Side-chain substitutions in a minibinder against a BACON domain protein

The target was a BACON domain-containing protein from Bacteroidota, possibly a single domain of a larger chain. Its site consisted of β-strands and adjoining loops, with a mix of aromatic, aliphatic, polar and acidic side chains.

Target sequence: MIKRIKKNKLNMTVFLFILSLFASCGPSDNFGYPSKIVFGREGGTRICSGTSSCYVVEITNYNGDGKTSQALTLDSLEVTYDWLTIKSKRPNRMQLEMTAAPNHTGKRRTLYVHGMVNNDAAEIKVVQY

Starting binder sequence: QPRKPSWSTLWREAMRAVRELNGGMSEEENEAYRRAFARMGRRELRKELRRLQRELARARRAS

Here is the predicted structure of the unmutated complex.
Amino acid sequence: MIKRIKKNKLNMTVFLFILSLFASCGPSDNFGYPSKIVFGREGGTRICSGTSSCYVVEITNYNGDGKTSQALTLDSLEVTYDWLTIKSKRPNRMQLEMTAAPNHTGKRRTLYVHGMVNNDAAEIKVVQY
Amino acid sequence: QPRKPSWSTLWREAMRAVRELNGGMSEEENEAYRRAFARMGRRELRKELRRLQRELARARRAS
Repeated sequence: MIKRIKKNKLNMTVFLFILSLFASCGPSDNFGYPSKIVFGREGGTRICSGTSSCYVVEITNYNGDGKTSQALTLDSLEVTYDWLTIKSKRPNRMQLEMTAAPNHTGKRRTLYVHGMVNNDAAEIKVVQY
Repeated sequence: QPRKPSWSTLWREAMRAVRELNGGMSEEENEAYRRAFARMGRRELRKELRRLQRELARARRAS
């Protein structure tokens, strides 16, 4: 494991404070992705586009349960969790193909999608009636 | 608020922790850590994050 630890000084305290401020000011445009996508009861497939490529995609529920993508090839990603499937493939990892299964539960349901970009993530709330 | 942190939450916290411990990182270092953490499952990543947080706490006490 690569381990590079600087000797801690007063600079470390100031650095940590500055980092906490930047952490609260994450990307304002969600890397170009919509913050919410809605599917009707019948489900279907929609293309969700941003301005940055995702190299890992995660689907979770409200409790933090979920799945992360596995690469089907060097240039494709796919993940299925519960009622939602997400695919992303060459040549444009800035597009997430989202497929929702029909909703037979009689209740509105929600999953959360995170697309990893650099050291951060786009967050997309996916709601289905 | 989620009952437990998701993989992506743990991953972002781990990346933040290593950047803090190293006082910044080159792009090569960032990519190496991204790949290393991305290979870990949620449980393994949570354990690694706890280790990093203990190192951060230790480093702060030494400053």

The binder had 63 residues, arranged as an N-terminal loop and three helices. All structures and outcomes described here were computed, and none was checked by experiment. Each variant carried one substitution and was compared with the parent, the best design up to that point.

R3N, in the binder's N-terminal loop, was expected to reduce affinity sharply. The arginine had only grazed target Y62 and N63, yet the asparagine variant could not be placed reliably on the target. Such slight contacts did not explain the loss.

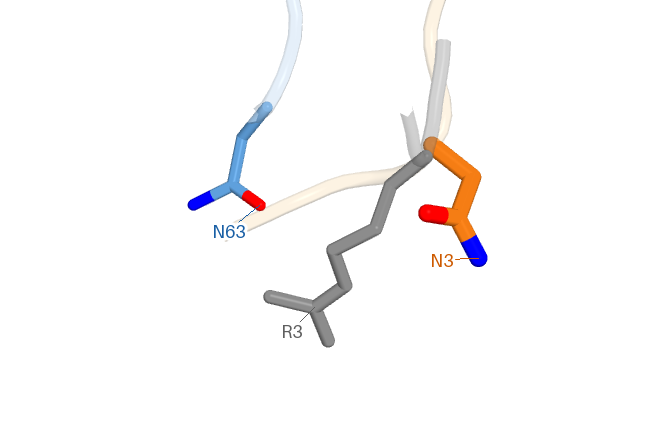
R3N overlaid on the parent's pose near target N63, with the old side chain gray, the new one orange and the target's residues blue. Here and below, any dashes link polar atoms that lie close in one sampled model; the text follows the consensus of the predictions, so the two can differ.

With S8P, in helix 1, the modelled interaction became much weaker. The serine had hydrogen-bonded to target E58 through both backbone and side chain, and rested against H114 and M116. Proline has neither an amide hydrogen nor a hydroxyl to donate, which probably explains why no dependable pose emerged.

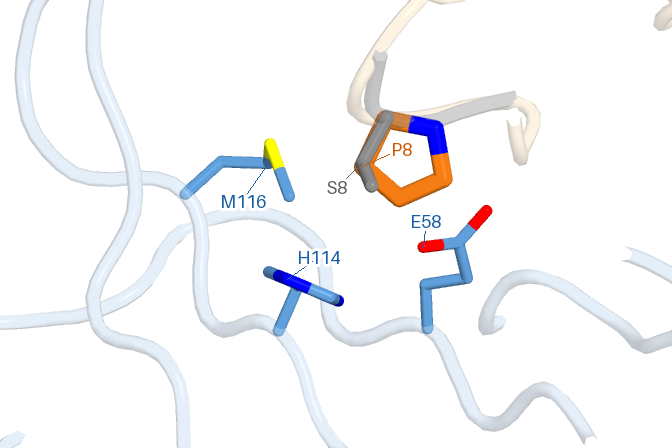
S8P overlaid on the parent's pose, with target E58, H114 and M116.

R51P, in helix 3, was expected to give a weaker binder. The arginine had made no lasting contact with the target, but the variant's placement became uncertain. A proline within the helix may have disturbed the fold that supports the binding face.

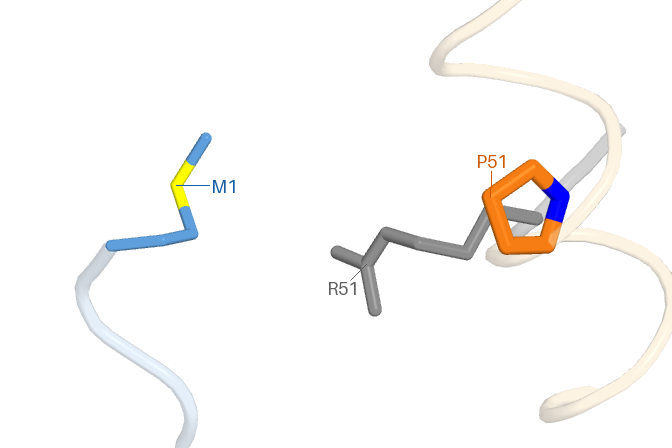
R51P overlaid on the parent's pose, with target M1.

The helix 1 substitution R12Q was expected to lower affinity greatly. The arginine had lain against target D120 and A121 and formed a salt bridge with D120. Glutamine is shorter and neutral, and the lack of a convincing pose suggested that the charge pair helped hold the binder in place.

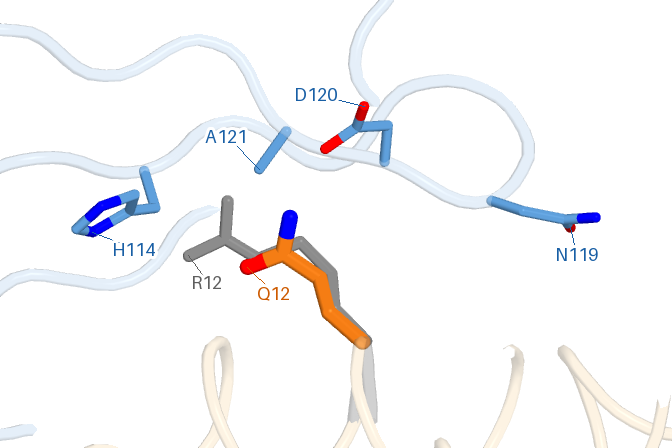
R12Q overlaid on the parent's pose, with target H114, N119, D120 and A121.

Q1F, at the tip of the binder's loop, made the modelled interaction far weaker and left its geometry unsettled. The glutamine had formed a backbone hydrogen bond to target Y62. Phenylalanine could in principle do the same, so the contacts offered no clear reason.

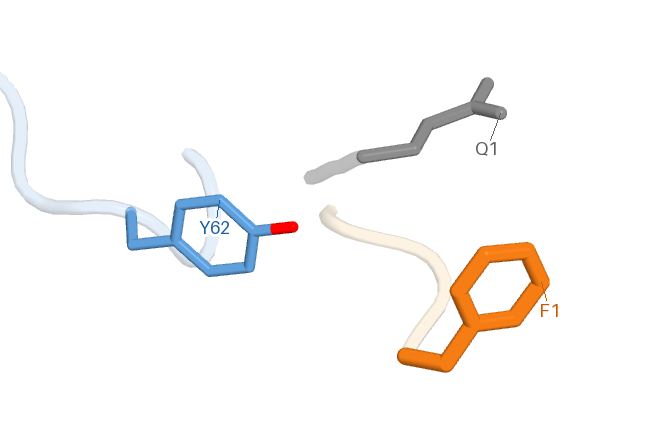
Q1F overlaid on the parent's pose beside target Y62.

S6I, just before helix 1, was expected to produce a much weaker binder. The serine had brushed target E58, T60 and G64, while the isoleucine variant found no reliable pose. A larger, wholly nonpolar side chain may have been a poor match for this polar patch.

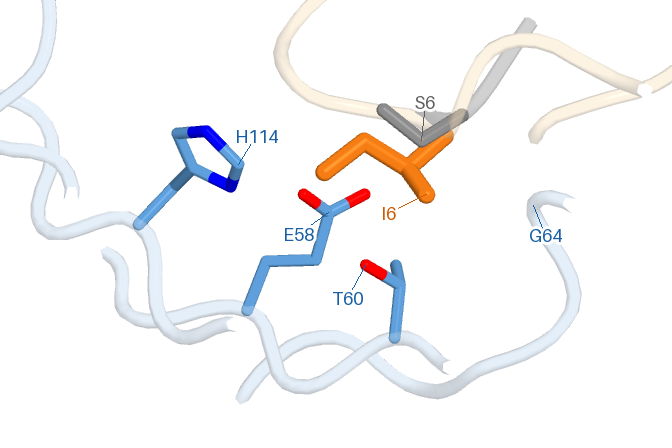
S6I overlaid on the parent's pose, with target E58, T60, G64 and H114.

W7F, at the start of helix 1, was expected to enhance affinity greatly. Like the tryptophan, the phenylalanine packed against target V56, T68 and M116 and kept a backbone hydrogen bond to E58, but it also packed against E58. The binder shifted, so that its W11 gained hydrogen bonds to the backbone of target N118 and D120, and its R3 to that of N63. It gave up the hydrogen bond from Q1 to target Y62, the salt bridge from K4 to D65 and the side-chain bond from S8 to E58. The smaller ring probably let helix 1 seat better while still covering the hydrophobic surface. This variant became the parent.

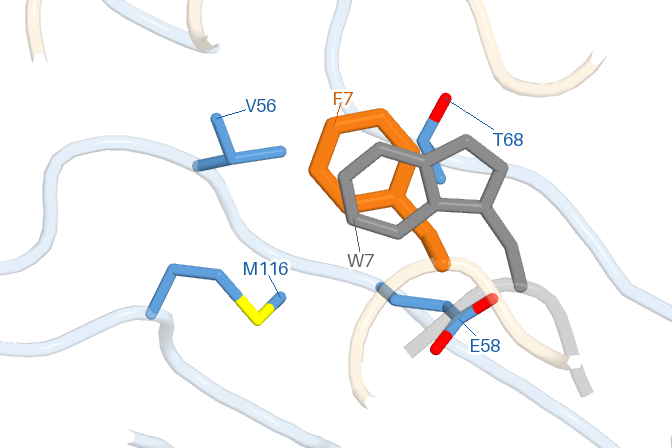
W7F with target V56, E58, T68 and M116.

R35Q, in helix 2, left the expected affinity about the same. The arginine had been near the like charge of target R90, whereas the glutamine lay against Y55 in a shifted pose. Removing the apparent repulsion brought no net gain, and R35 was retained.

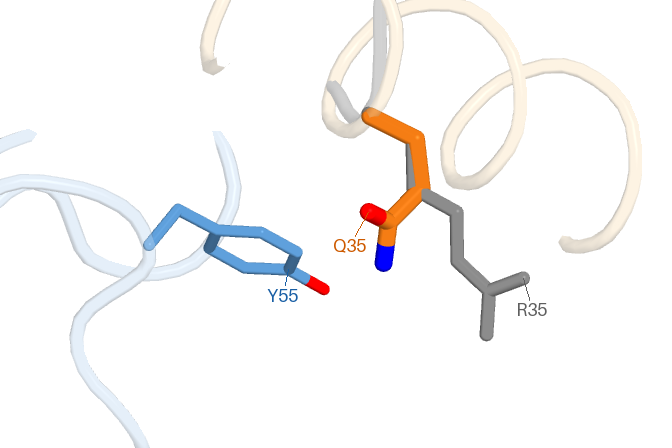
R35Q near target Y55, with the parent overlaid on the new pose.

W11H, in helix 1, was expected to give a far weaker binder. The tryptophan had packed against target Y55, M116 and D120 while hydrogen-bonding to the backbone of N118 and D120. The histidine variant had no trustworthy pose, presumably because its smaller, more polar ring could not cover that surface and reach the backbone together.

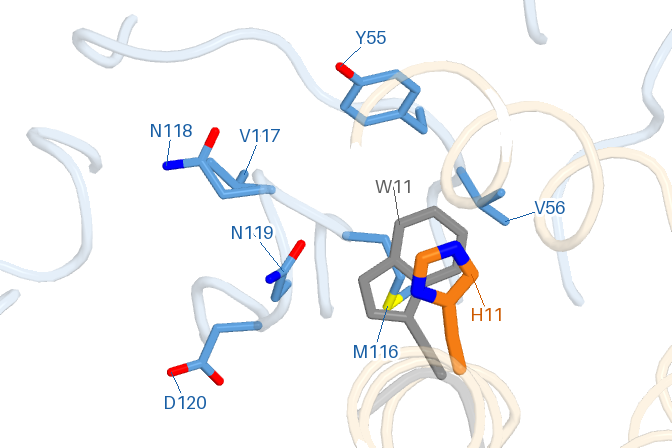
W11H overlaid on the parent's pose, with target Y55, V56 and M116 through D120.

With S6T, in the binder's loop, the modelled interaction grew stronger. The serine in this parent had grazed only target E58, and the threonine lightly touched T60 and G64 as well. Binder K4 regained its salt bridge to target D65, although R3 lost its bond to N63 and A38 its packing on Y55. Threonine keeps the hydroxyl that isoleucine lacked and adds only a methyl group, so it may have steadied the entry into helix 1. The isoleucine had, however, been tested before W7F. S6T was carried forward with W7F in the new parent.

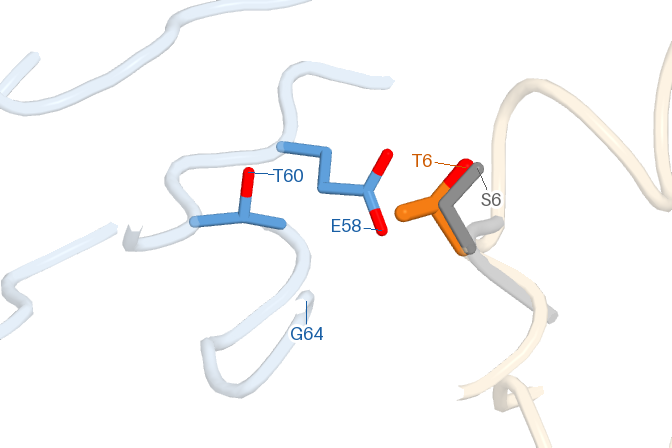
S6T with target E58, T60 and G64, and the parent overlaid on the new pose.

R46L, in helix 3, had essentially no effect on the modelled interaction. Neither side chain made steady contact with the target, and both suit a helix. The parent stayed unchanged.

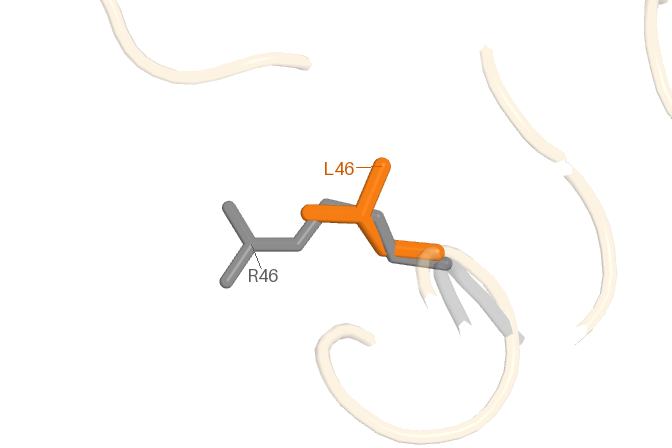
R46L, with no target residue close enough to be drawn.

E31I, in helix 2, was expected to reduce affinity severely. The glutamate had both packed against and hydrogen-bonded to target Y55, and with isoleucine no clear pose was found. Loss of the hydrogen bond was a likely cause, though β-branching may also have strained the helix.

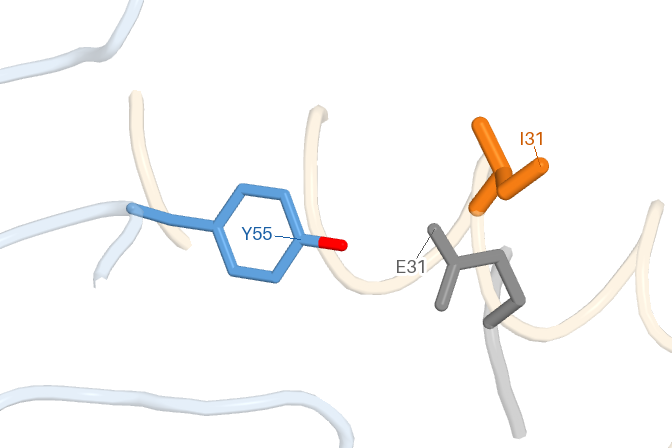
E31I beside target Y55.

A62G, near the end of helix 3, was expected to bind about as well as the parent. The pose moved, but neither residue engaged the target consistently, so the methyl group appeared dispensable. The substitution was not kept.

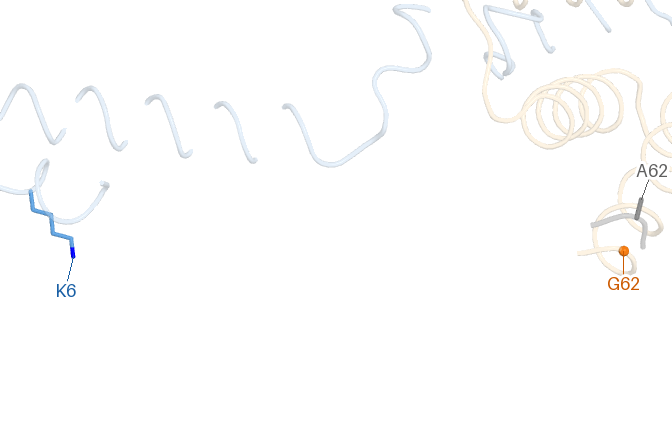
A62G with target K6.

For R34K, in helix 2, the modelled interaction was much weaker. The arginine had packed against target Y55 and N118 and hydrogen-bonded to N119 and the backbone of N118. Lysine retained the packing but traded those bonds for a hydrogen bond to Y55. Positive charge alone thus seemed insufficient, and the broad guanidinium group was probably needed to engage this target loop.

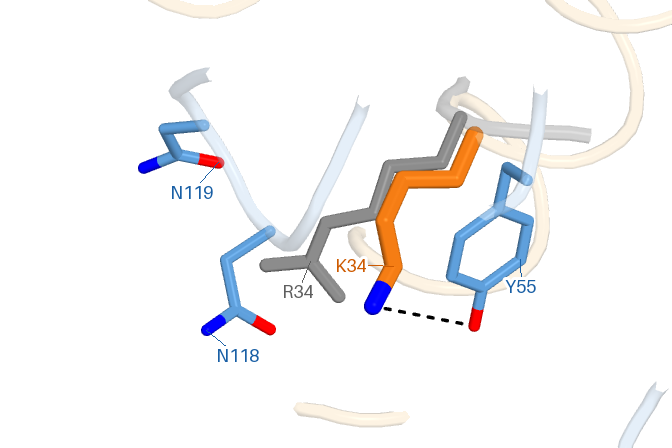
R34K with target Y55, N118 and N119.

E31D, in helix 2, left the expected affinity essentially unchanged. Aspartate preserved the hydrogen bond and packing with target Y55, and binder R35 and A38 also came to rest on that tyrosine. Taken with E31I, this suggested that the carboxylate mattered more than side-chain length. The parent kept its glutamate.

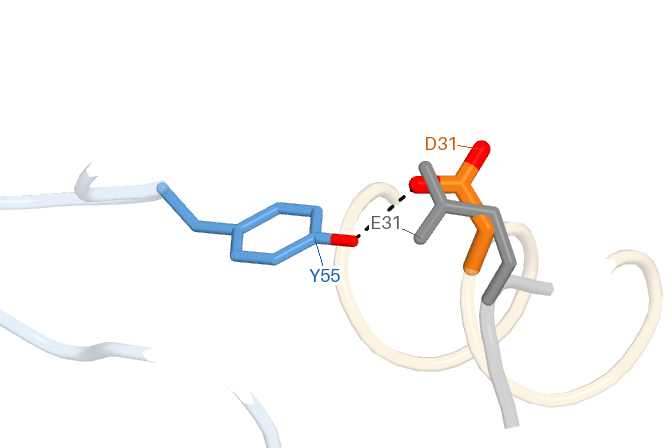
E31D beside target Y55.

F7G, in helix 1, was expected to cause a large drop in affinity. Glycine kept the backbone hydrogen bond to target E58 but lost the ring's packing against V56, E58, T68 and M116. In the shifted pose, binder S8 met target M116 and binder R42 bonded to the backbone of G64, without compensating. Position 7 apparently needed hydrophobic bulk, with phenylalanine fitting better than tryptophan.

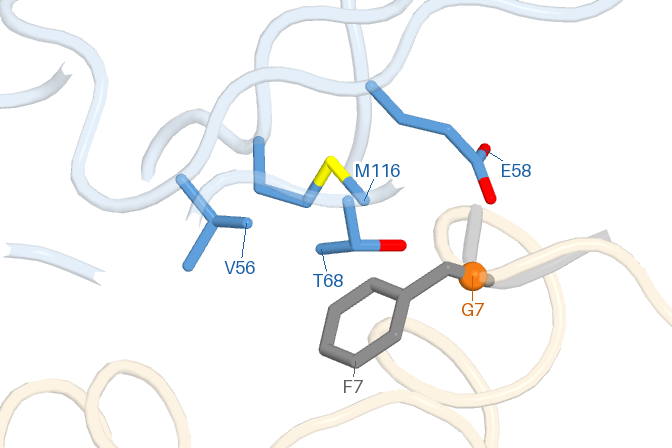
F7G with target V56, E58, T68 and M116.

The best design overall combined W7F and S6T. It had a confidently predicted interface and was expected to be a much stronger binder than the starting design.

Final binder sequence: QPRKPTFSTLWREAMRAVRELNGGMSEEENEAYRRAFARMGRRELRKELRRLQRELARARRAS

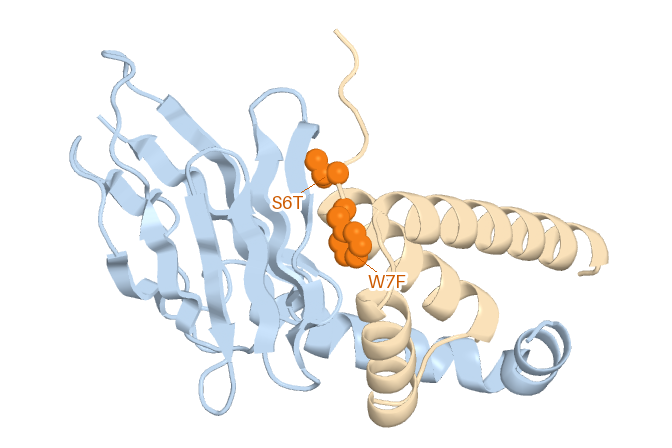
The final complex, with the target pale blue, the binder pale orange and the side chains that differ from the start as orange spheres.

For this target, the predictions favored an aromatic core on helix 1, with phenylalanine at binder position 7 over target V56, T68 and M116, and tryptophan at 11 against Y55, M116 and the backbone of N118 and D120. Around it they favored serine at 8 for target E58, arginine at 12 for D120, arginine at 34 for N118 and N119, and either acidic residue at 31 for Y55. Threonine was preferred at 6. Binder K4 paired with target D65, and M15 and N30 met N119, although these positions were never varied.

The predictions argued against proline at 8 or 51, isoleucine at 6 or 31, glycine at 7, histidine at 11, glutamine at 12 and lysine at 34. Q1F and R3N were also disfavored, for unclear reasons, while the substitutions tried at 35, 46 and 62 made little difference.